Q: What is the target?

A: It is profilin, from the bony vertebrates (Euteleostomi), a small protein best known for binding actin. The chain used here may be one domain of the full protein.

Target sequence: MSWQSYVDNLMADGSCQDSAIVGYTDAKYVWAAHAGGTFSNITPQEIDVLIGKDRTSFFTNGMALGSKKCSVIRDSLHNEGDWTMDIRTKSQGGEPTYNITVGKAGKALVLVMGKEGVHGGQLNKKAFTMAEYLRKSGS

Q: Where does the binder sit, and what is it?

A: The binder is a nanobody, a single antibody domain that reaches its target mostly through three loops, CDR1, CDR2 and CDR3. It sits on helices of profilin that offer greasy or aromatic side chains (Y6, M130, Y133), polar ones (N9, Q122, T129) and two lysines (K125, K126). Nearby loops add M1, the acidic D13 and S15. Residues are numbered sequentially along each chain, not by an antibody scheme.

Starting binder sequence: QVQLQESGGGLVQAGGSLRLSCAVSGIIGSKYDAYWYRQAPGKQRELVAIIFVGGLKLYADSAKGRFTISRDNTKNTVYLQMDNLKPEDTAVYYCNALDAEGDYWGQGTQVTVSS

Backbone model:
Amino acid sequence: MSWQSYVDNLMADGSCQDSAIVGYTDAKYVWAAHAGGTFSNITPQEIDVLIGKDRTSFFTNGMALGSKKCSVIRDSLHNEGDWTMDIRTKSQGGEPTYNITVGKAGKALVLVMGKEGVHGGQLNKKAFTMAEYLRKSGS
Amino acid sequence: QVQLQESGGGLVQAGGSLRLSCAVSGIIGSKYDAYWYRQAPGKQRELVAIIFVGGLKLYADSAKGRFTISRDNTKNTVYLQMDNLKPEDTAVYYCNALDAEGDYWGQGTQVTVSS
């Protein structure tokens, strides 16, 4: 099963405008992403912020994903049993904001970004369940 | 008013088979990911299988090789074929659907596997 196949299936129900599988250990880069989406531009430096030990600075300073500025809403990425982080894009010039969830597996992160109006809880479930599957499968 | 209704549960001897069905109403175009979960007494609810809109099927380790998730979009129904059942498969099985608008749960159907 290719990593792109996982991305394509995350996109198929129409709830997400973007999704990606991103390595955070030795292979620290985007493994697959929705073509033309923001997540395809995620950098190793942005990954370091996501998985870093400092879990407080980004609540004040925000973060970037594929250069898109974001606010962190809730962080349980390193918390056993949850392993998710909820993020929202910041509006620049009056554009809508979009919810994002990051789910952590053993070697990979699952990222989903909702379309306008898609609730964060739905995205959290999507990221959590895919990440749980990958973790139990050795990724 | 999305509604999910499970059926097909019951009592079966170890080694036997059951086919669970989940009738889904209120979701247009069958554009939802479908899940089966189960919960045994005193245990946390656990994922059994997923079928995505795009057709990808994922299984928990406990289900691989014995259970098959499928869907019939013309009947708007999701199935879980359970073969070679074991007493540890005894649980309430829940159908769950997730679309762009919500996260919907059935009421569950009891599966009991006797030794």

Q: How are the mutants judged?

A: Every structure and every outcome here is computed; nothing was measured in a laboratory, so real binding remains unknown. Each mutant is compared with the best design so far, which at first is the starting binder.

## L56S

Q: In CDR2, the binder's L56 lies against the target's M1, Y6 and N9, and its backbone hydrogen-bonds to N9. What happens when this leucine becomes serine?

A: The mutant is inferior by the score, so the best design so far keeps L56. S56 still hydrogen-bonds to the target's N9 but no longer packs against M1 or Y6. The likely reason is that a small polar side chain cannot replace leucine's greasy surface there.

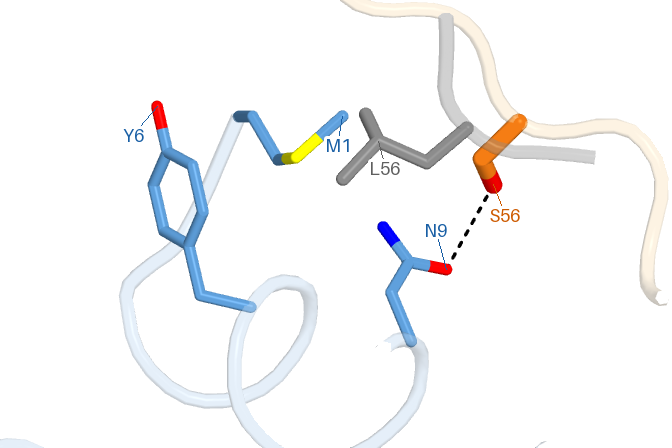
Close-up of L56S, with the old side chain in gray, the new one in orange and the target's M1, Y6 and N9 in blue. The close-ups each come from a single predicted structure, whose polar contacts are dashed; some don't hold up in repeat predictions, and the text doesn't count them.

## V53A

Q: The binder's V53, also in CDR2, rests on the target's A12 and D13. What does trimming it to alanine do?

A: Computed binding goes up, and V53A is carried forward. A53 touches the same two target residues, and the backbone of the binder's G55 now hydrogen-bonds to the target's N9. That extra bond may contribute, but the contacts do not clearly explain the gain.

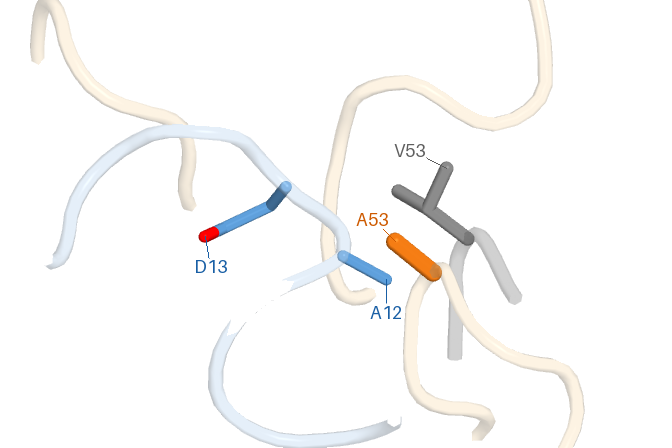
Close-up of V53A beside the target's A12 and D13.

## G55D, L58F and A100P

Q: Three changes come together. In CDR2, the backbone of the binder's G55 bonds to the target's N9 and L58 packs on Y133; in CDR3, A100 touches S15. How does the mutant with D55, F58 and P100 fare?

A: It is less likely to bind, by the model, and none of the three changes is kept. Yet D55 keeps the backbone bond to N9, F58 reaches the target's E132 and K136 as well as Y133, and P100 touches G14 and S15. The contacts therefore don't explain the drop, and the mutant cannot show which change is responsible.

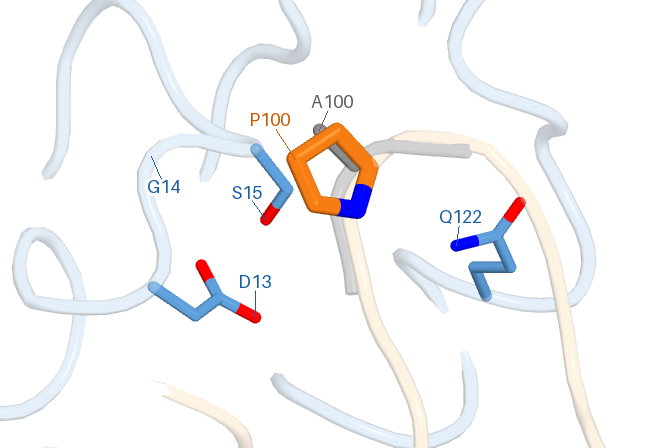
Close-up of A100P with the target's D13, G14, S15 and Q122.

## L58R, N96S and D103I

Q: In the best design so far, the binder's L58 packs on the target's Y133, while in CDR3 N96 hydrogen-bonds to K125 and D103 forms a salt bridge with that same lysine. What if they become arginine, serine and isoleucine?

A: This mutant is far inferior by the score, and the best design so far stands. The model cannot place it reliably on the target, so there are no new contacts to read. Giving up D103's negative charge opposite K125 probably contributes, but the three changes cannot be separated.

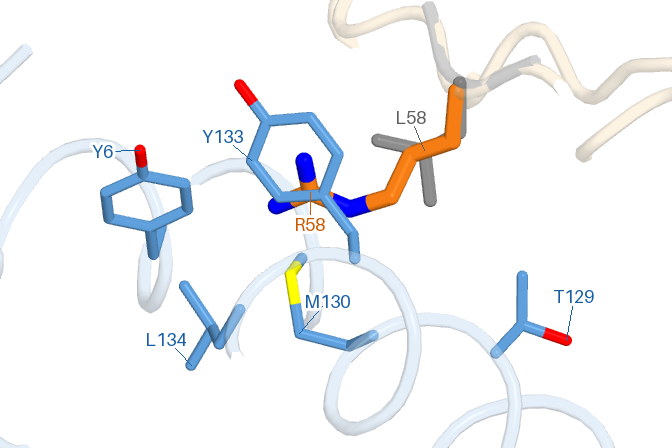
Close-up of L58R, laid onto the earlier design's pose, with the target's Y6, T129, M130, Y133 and L134.

## K31S, L56T and G102D

Q: The binder's K31, in CDR1, makes only slight contact with the target's A12 and D13, and G102, in CDR3, only grazes Q122. L56 does more, packing on M1, Y6, N9 and M130 with a backbone bond to N9. What follows when they become serine, threonine and aspartate?

A: The trio is expected to hurt, and it is not adopted. T56 holds on to the target's N9 but loses M1, Y6 and M130. S31 now packs on D13, and D102 gains little. The lost greasy contact at position 56 is a plausible cause, though three changes share the result.

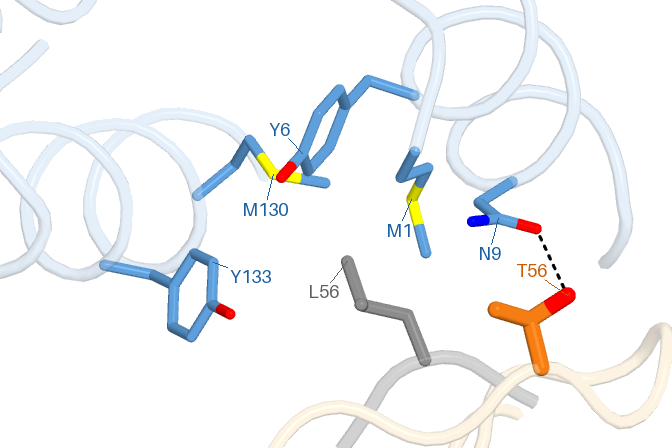
Close-up of L56T with the target's M1, Y6, N9, M130 and Y133.

## F52W, L58I and D99N

Q: In CDR2, the binder's F52 packs on the target's M130 and L58 on Y133; in CDR3, the backbone of D99 bonds to Q122. What does the mutant with tryptophan, isoleucine and asparagine do?

A: It is superior by the score, and all three changes join the best design so far. W52 spreads over the target's N9, L10, K126 and M130, while I58 keeps Y133 and N99 keeps its backbone bond to Q122. The larger aromatic surface of tryptophan may help, but this mutant doesn't isolate it.

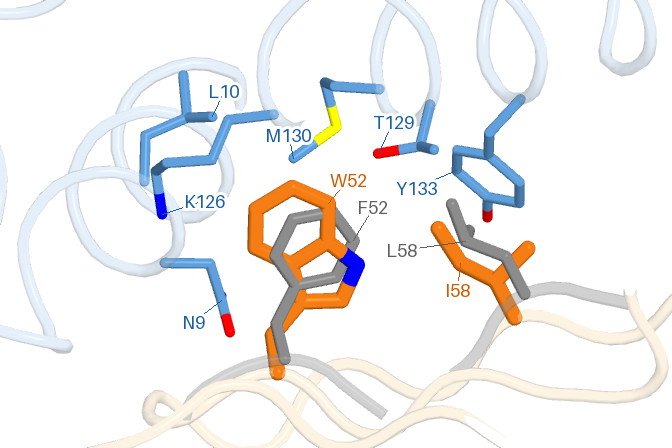
Close-up of F52W and L58I with the target's N9, L10, K126, T129, M130 and Y133.

## L56Q

Q: Glutamine is longer than serine or threonine. Can it take over from the binder's L56, which covers the target's M1, Y6, N9 and M130 and bonds to N9 through its backbone?

A: Computed binding goes down sharply, so leucine stays. Q56 still packs on the target's M1, Y6 and N9 and hydrogen-bonds to N9, losing only M130. Reach alone is evidently not enough in the model; a polar side chain among greasy neighbors is the likely problem.

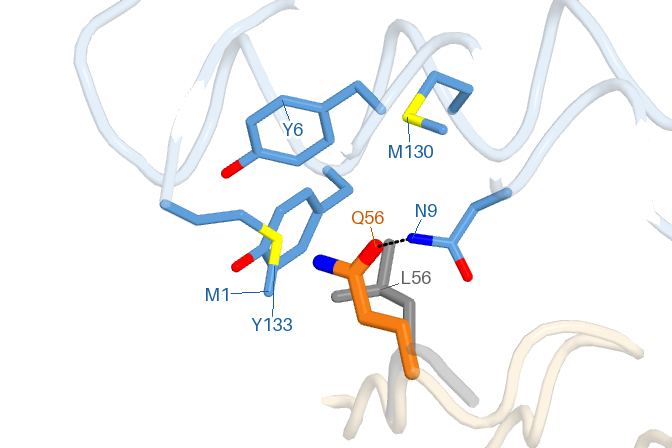
Close-up of L56Q with the target's M1, Y6, N9, M130 and Y133.

## W52F, K57P and N99D

Q: The binder's W52 packs on the target's N9, L10, K126 and M130, and the backbone of N99 bonds to Q122. K57 has no steady contact. What if they become phenylalanine, proline and aspartate?

A: The mutant is less likely to bind, by the model, and is set aside. F52 keeps the target's N9 and M130 but gives up L10 and K126; D99 keeps its backbone bond. Elsewhere the binder's D61 gains a salt bridge with K136. Less aromatic surface at position 52 could matter, but K57P and N99D are possible causes too.

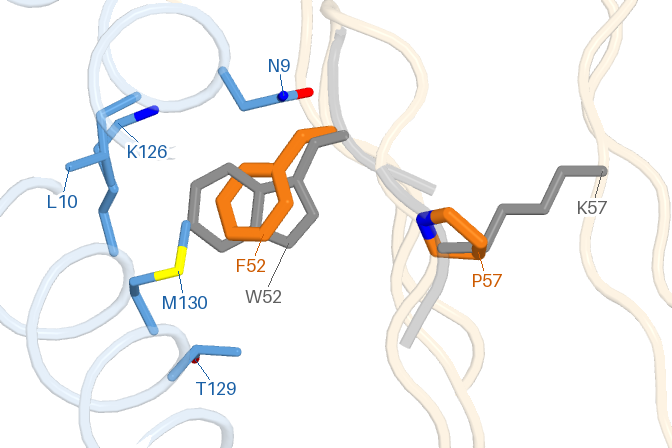
Close-up of W52F and K57P with the target's N9, L10, K126, T129 and M130.

## D103H

Q: The binder's D103, in CDR3, forms a salt bridge with the target's K125. How does histidine do in its place?

A: It is inferior by the score, and D103 remains. H103 has no steady contact with the target, although the binder's Y37 picks up a hydrogen bond to K125. The likely reason is the loss of a negative charge facing a lysine.

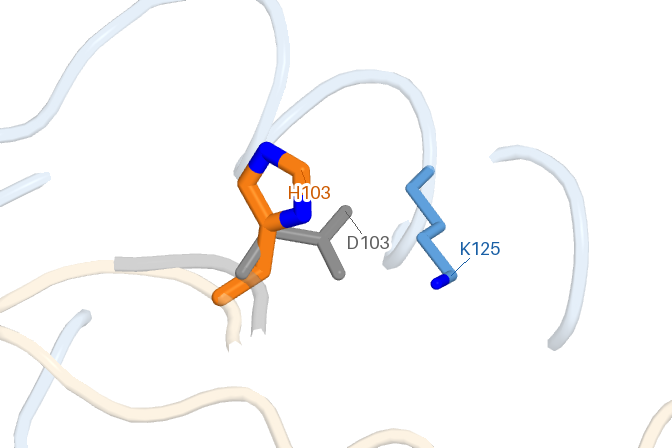
Close-up of D103H with the target's K125.

## W52Q

Q: What if the binder's W52, lying over the target's N9, L10, K126 and M130, is exchanged for glutamine and nothing else changes?

A: The change is expected to hurt badly, and tryptophan stays. Q52 only brushes the target's N9 and M130, and the backbone bond from the binder's G55 to N9 disappears. Glutamine probably lacks the broad aromatic surface this spot uses.

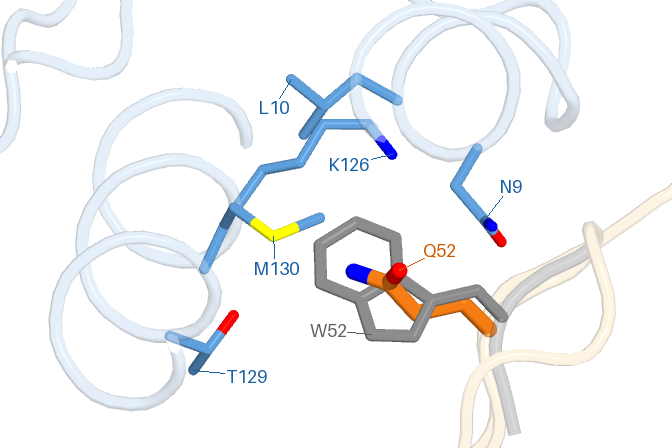
Close-up of W52Q with the target's N9, L10, K126, T129 and M130.

## A100V

Q: The binder's A100, in CDR3, packs on the target's S15. Does a slightly larger valine change the picture?

A: Hardly: the two are level by the score, and the best design so far keeps alanine. V100 touches the target's G14 as well as S15. That small addition seems to carry little weight in the prediction.

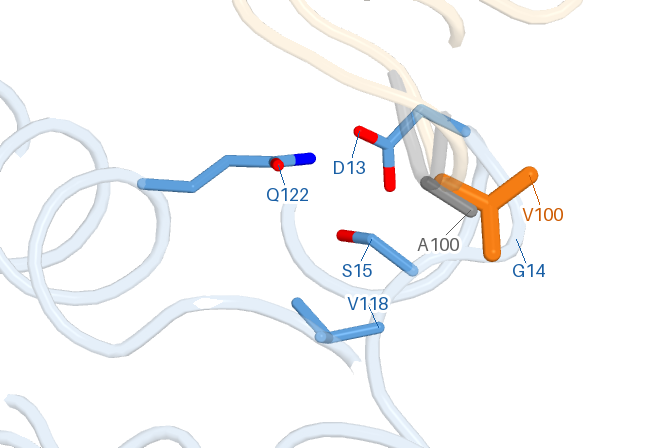
Close-up of A100V with the target's D13, G14, S15, V118 and Q122.

## D33T

Q: The binder's D33, in CDR1, is pulled two ways. It forms a salt bridge with the target's K126 but also packs close to D13, which carries the same negative charge. What does a neutral threonine do?

A: Computed binding goes up, and D33T is carried forward. T33 gives up the salt bridge but packs on the target's D13 and hydrogen-bonds to it. Relief from the repulsion between two acids is the likely reason.

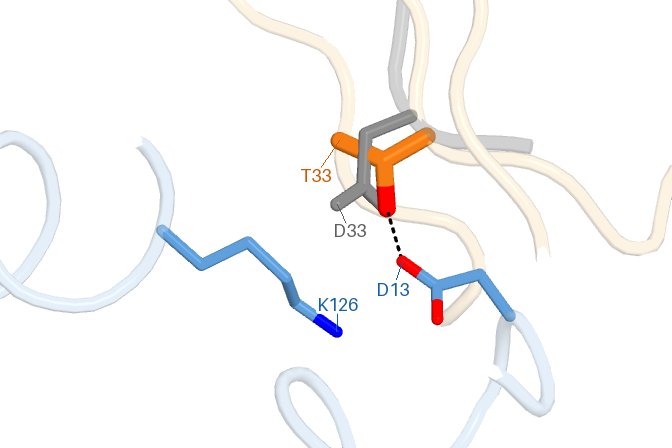
Close-up of D33T with the target's D13 and K126.

## A53K, G54Q and G55L

Q: These three neighbors form a stretch of CDR2. The binder's A53 packs on the target's A12 and D13, while the backbones of G54 and G55 both bond to N9. What if all three gain large side chains?

A: The mutant is far less likely to bind, by the model, and the stretch stays as it was. K53 and Q54 pack on the target's A12, L55 scarcely meets N9, and both backbone bonds are gone. Bulk probably fits poorly here, though the blame can't be divided among the three.

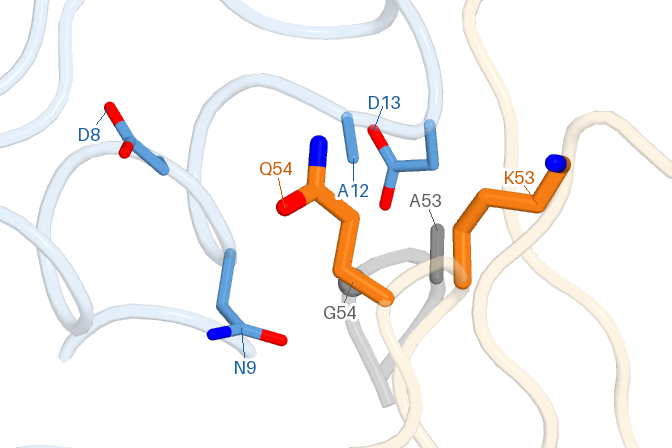
Close-up of A53K and G54Q with the target's D8, N9, A12 and D13.

## A53M, G54W and D103S

Q: Again the binder's A53 starts on the target's A12 and D13, and G54 bonds to N9 through its backbone. D103 packs on Q122 and forms its salt bridge with K125. What do methionine, tryptophan and serine bring?

A: A large fall in the score, and no change to the best design so far. M53 keeps both its neighbors, and W54 keeps the backbone bond while adding the target's A12. S103 bonds to Q122 but loses the salt bridge, and L56 loses its contacts with N9. The missing charge at 103 likely contributes, without being isolated.

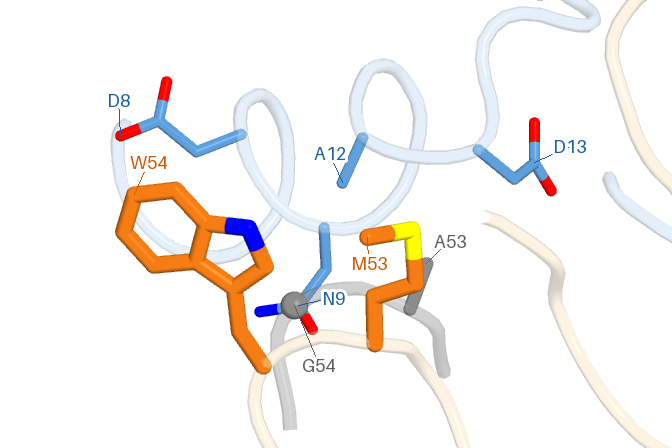
Close-up of A53M and G54W with the target's D8, N9, A12 and D13.

## I50E

Q: The binder's I50, at the start of CDR2, packs on the target's T129. Can a charged glutamate serve there?

A: It is expected to hurt, and isoleucine stays. E50 packs on the target's T129 and even hydrogen-bonds to it, but backbone bonds from G54 to N9 and from A100 to D13 are lost. A charge probably suits this spot less well than a greasy side chain.

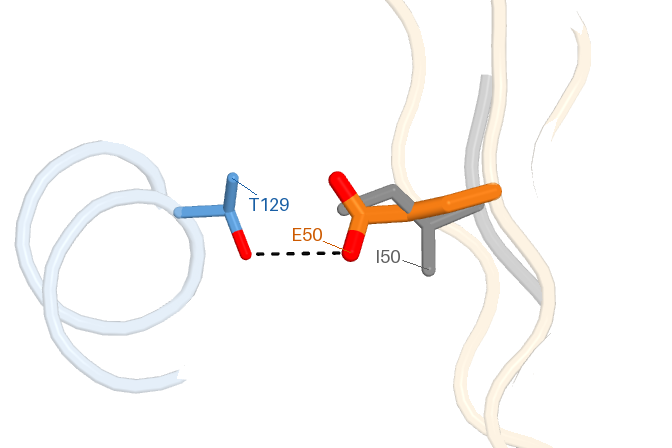
Close-up of I50E with the target's T129.

## W52F, A53V and I58L

Q: This mutant returns three CDR2 positions to their starting residues. The binder's W52 packs on the target's N9, L10, K126 and M130, A53 on A12 and D13, and I58 on Y133. Does reverting them together matter?

A: Not noticeably: the score is about even, and the best design so far is left unchanged. F52 keeps the target's N9 and M130, V53 keeps A12 and D13, and L58 touches M130 as well as Y133. Similar greasy side chains seem able to stand in for one another here, at least as a set.

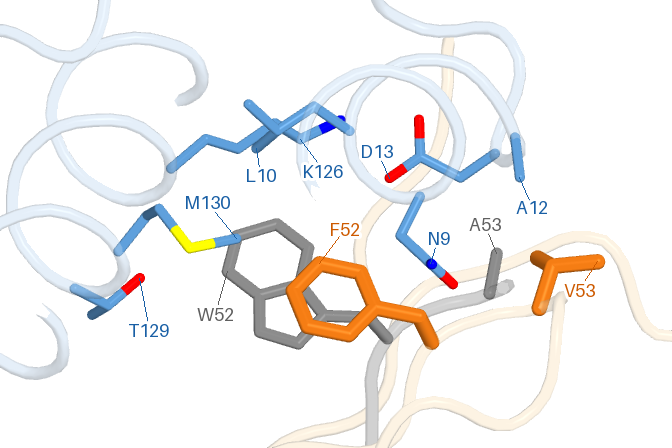
Close-up of W52F and A53V with the target's N9, L10, A12, D13, K126, T129 and M130.

## I28T

Q: The binder's I28, in CDR1, has no steady contact with the target. Does threonine make a difference?

A: By the model, the mutant is about as likely to bind as before, and I28 is retained. T28 has no steady contact either. A position away from the interface would be expected to matter little.

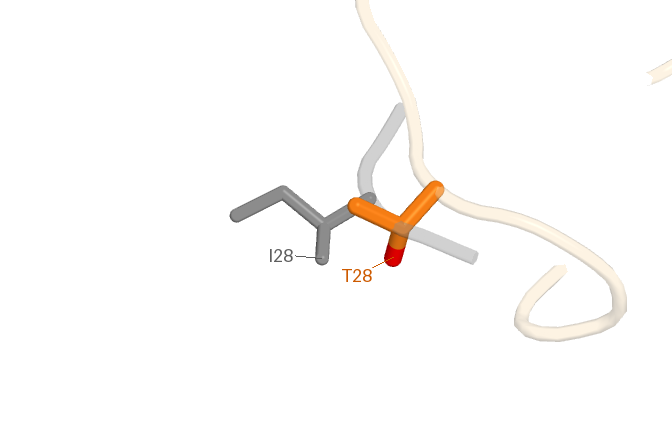
Close-up of I28T, where no target residue is close enough to be drawn.

## G29D, T33E and N99D

Q: Three acids arrive at once. The binder's G29 has no steady contact, T33 packs on and hydrogen-bonds to the target's D13, and N99 makes slight contact with D13, S15 and Q122. How does the mutant do?

A: It is far inferior by the score, and none of the acids is kept. E33 gains a salt bridge with the target's K126 but sits near D13 with the same charge; D99 bonds to Q122 through its backbone, and D29 touches nothing steadily. Added negative charge near D13 is a likely cause, though the changes are not separated.

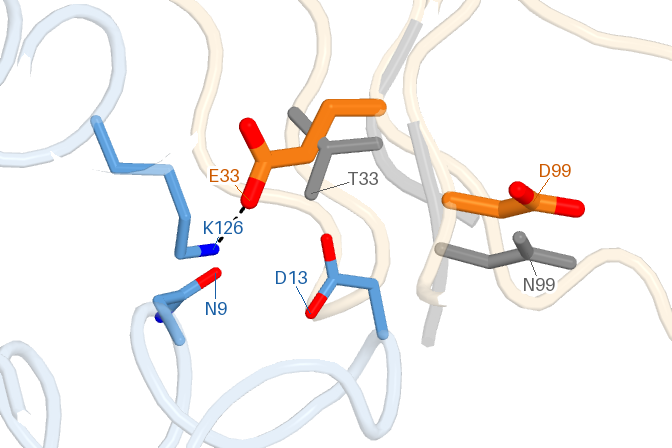
Close-up of T33E and N99D with the target's N9, D13 and K126.

## The final design

Q: Which design ends up on top?

A: It is the starting binder with V53A, F52W, L58I, D99N and D33T. By the score it is far superior to the start, and its predicted interface is confident.

Final binder sequence: QVQLQESGGGLVQAGGSLRLSCAVSGIIGSKYTAYWYRQAPGKQRELVAIIWAGGLKIYADSAKGRFTISRDNTKNTVYLQMDNLKPEDTAVYYCNALNAEGDYWGQGTQVTVSS

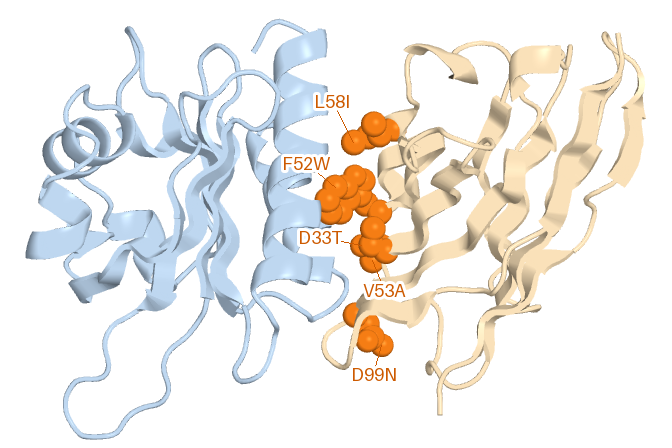
The whole final complex, with the target in pale blue, the binder in pale orange, and the side chains that differ from the start as orange spheres.

## What this target wants

Q: Which binder positions carry the interface, and what should each one hold?

A: The predictions most clearly favor leucine at 56, against the target's M1, Y6, N9 and M130. Serine and glutamine each lose there alone, and threonine loses in company. Position 52 favors a broad aromatic over N9 and M130: glutamine alone does much worse, while tryptophan's edge over phenylalanine is unsettled. Greasy side chains also suit 50, beside T129, and 58, beside Y133, where isoleucine and leucine both appear workable.

Q: Where does charge matter?

A: An aspartate at 103 is favored opposite the target's K125; histidine alone is worse, and isoleucine and serine appear only in mutants that do much worse. At 33, beside the acidic D13, neutral threonine is favored over aspartate, and glutamate fares badly in company.

Q: What should be avoided, and what remains open?

A: The predictions speak against polar residues at 56, a charge at 50 and acids at 33. Large side chains at 53 to 55 look risky, since G54 and G55 can bond to the target's N9 through their backbones, but they were tried only in groups. Alanine at 53 beats valine alone, yet valine draws level when 52 and 58 change too. Alanine and valine are equivalent at 100, position 28 seems free to vary, and asparagine's value at 99 is never isolated.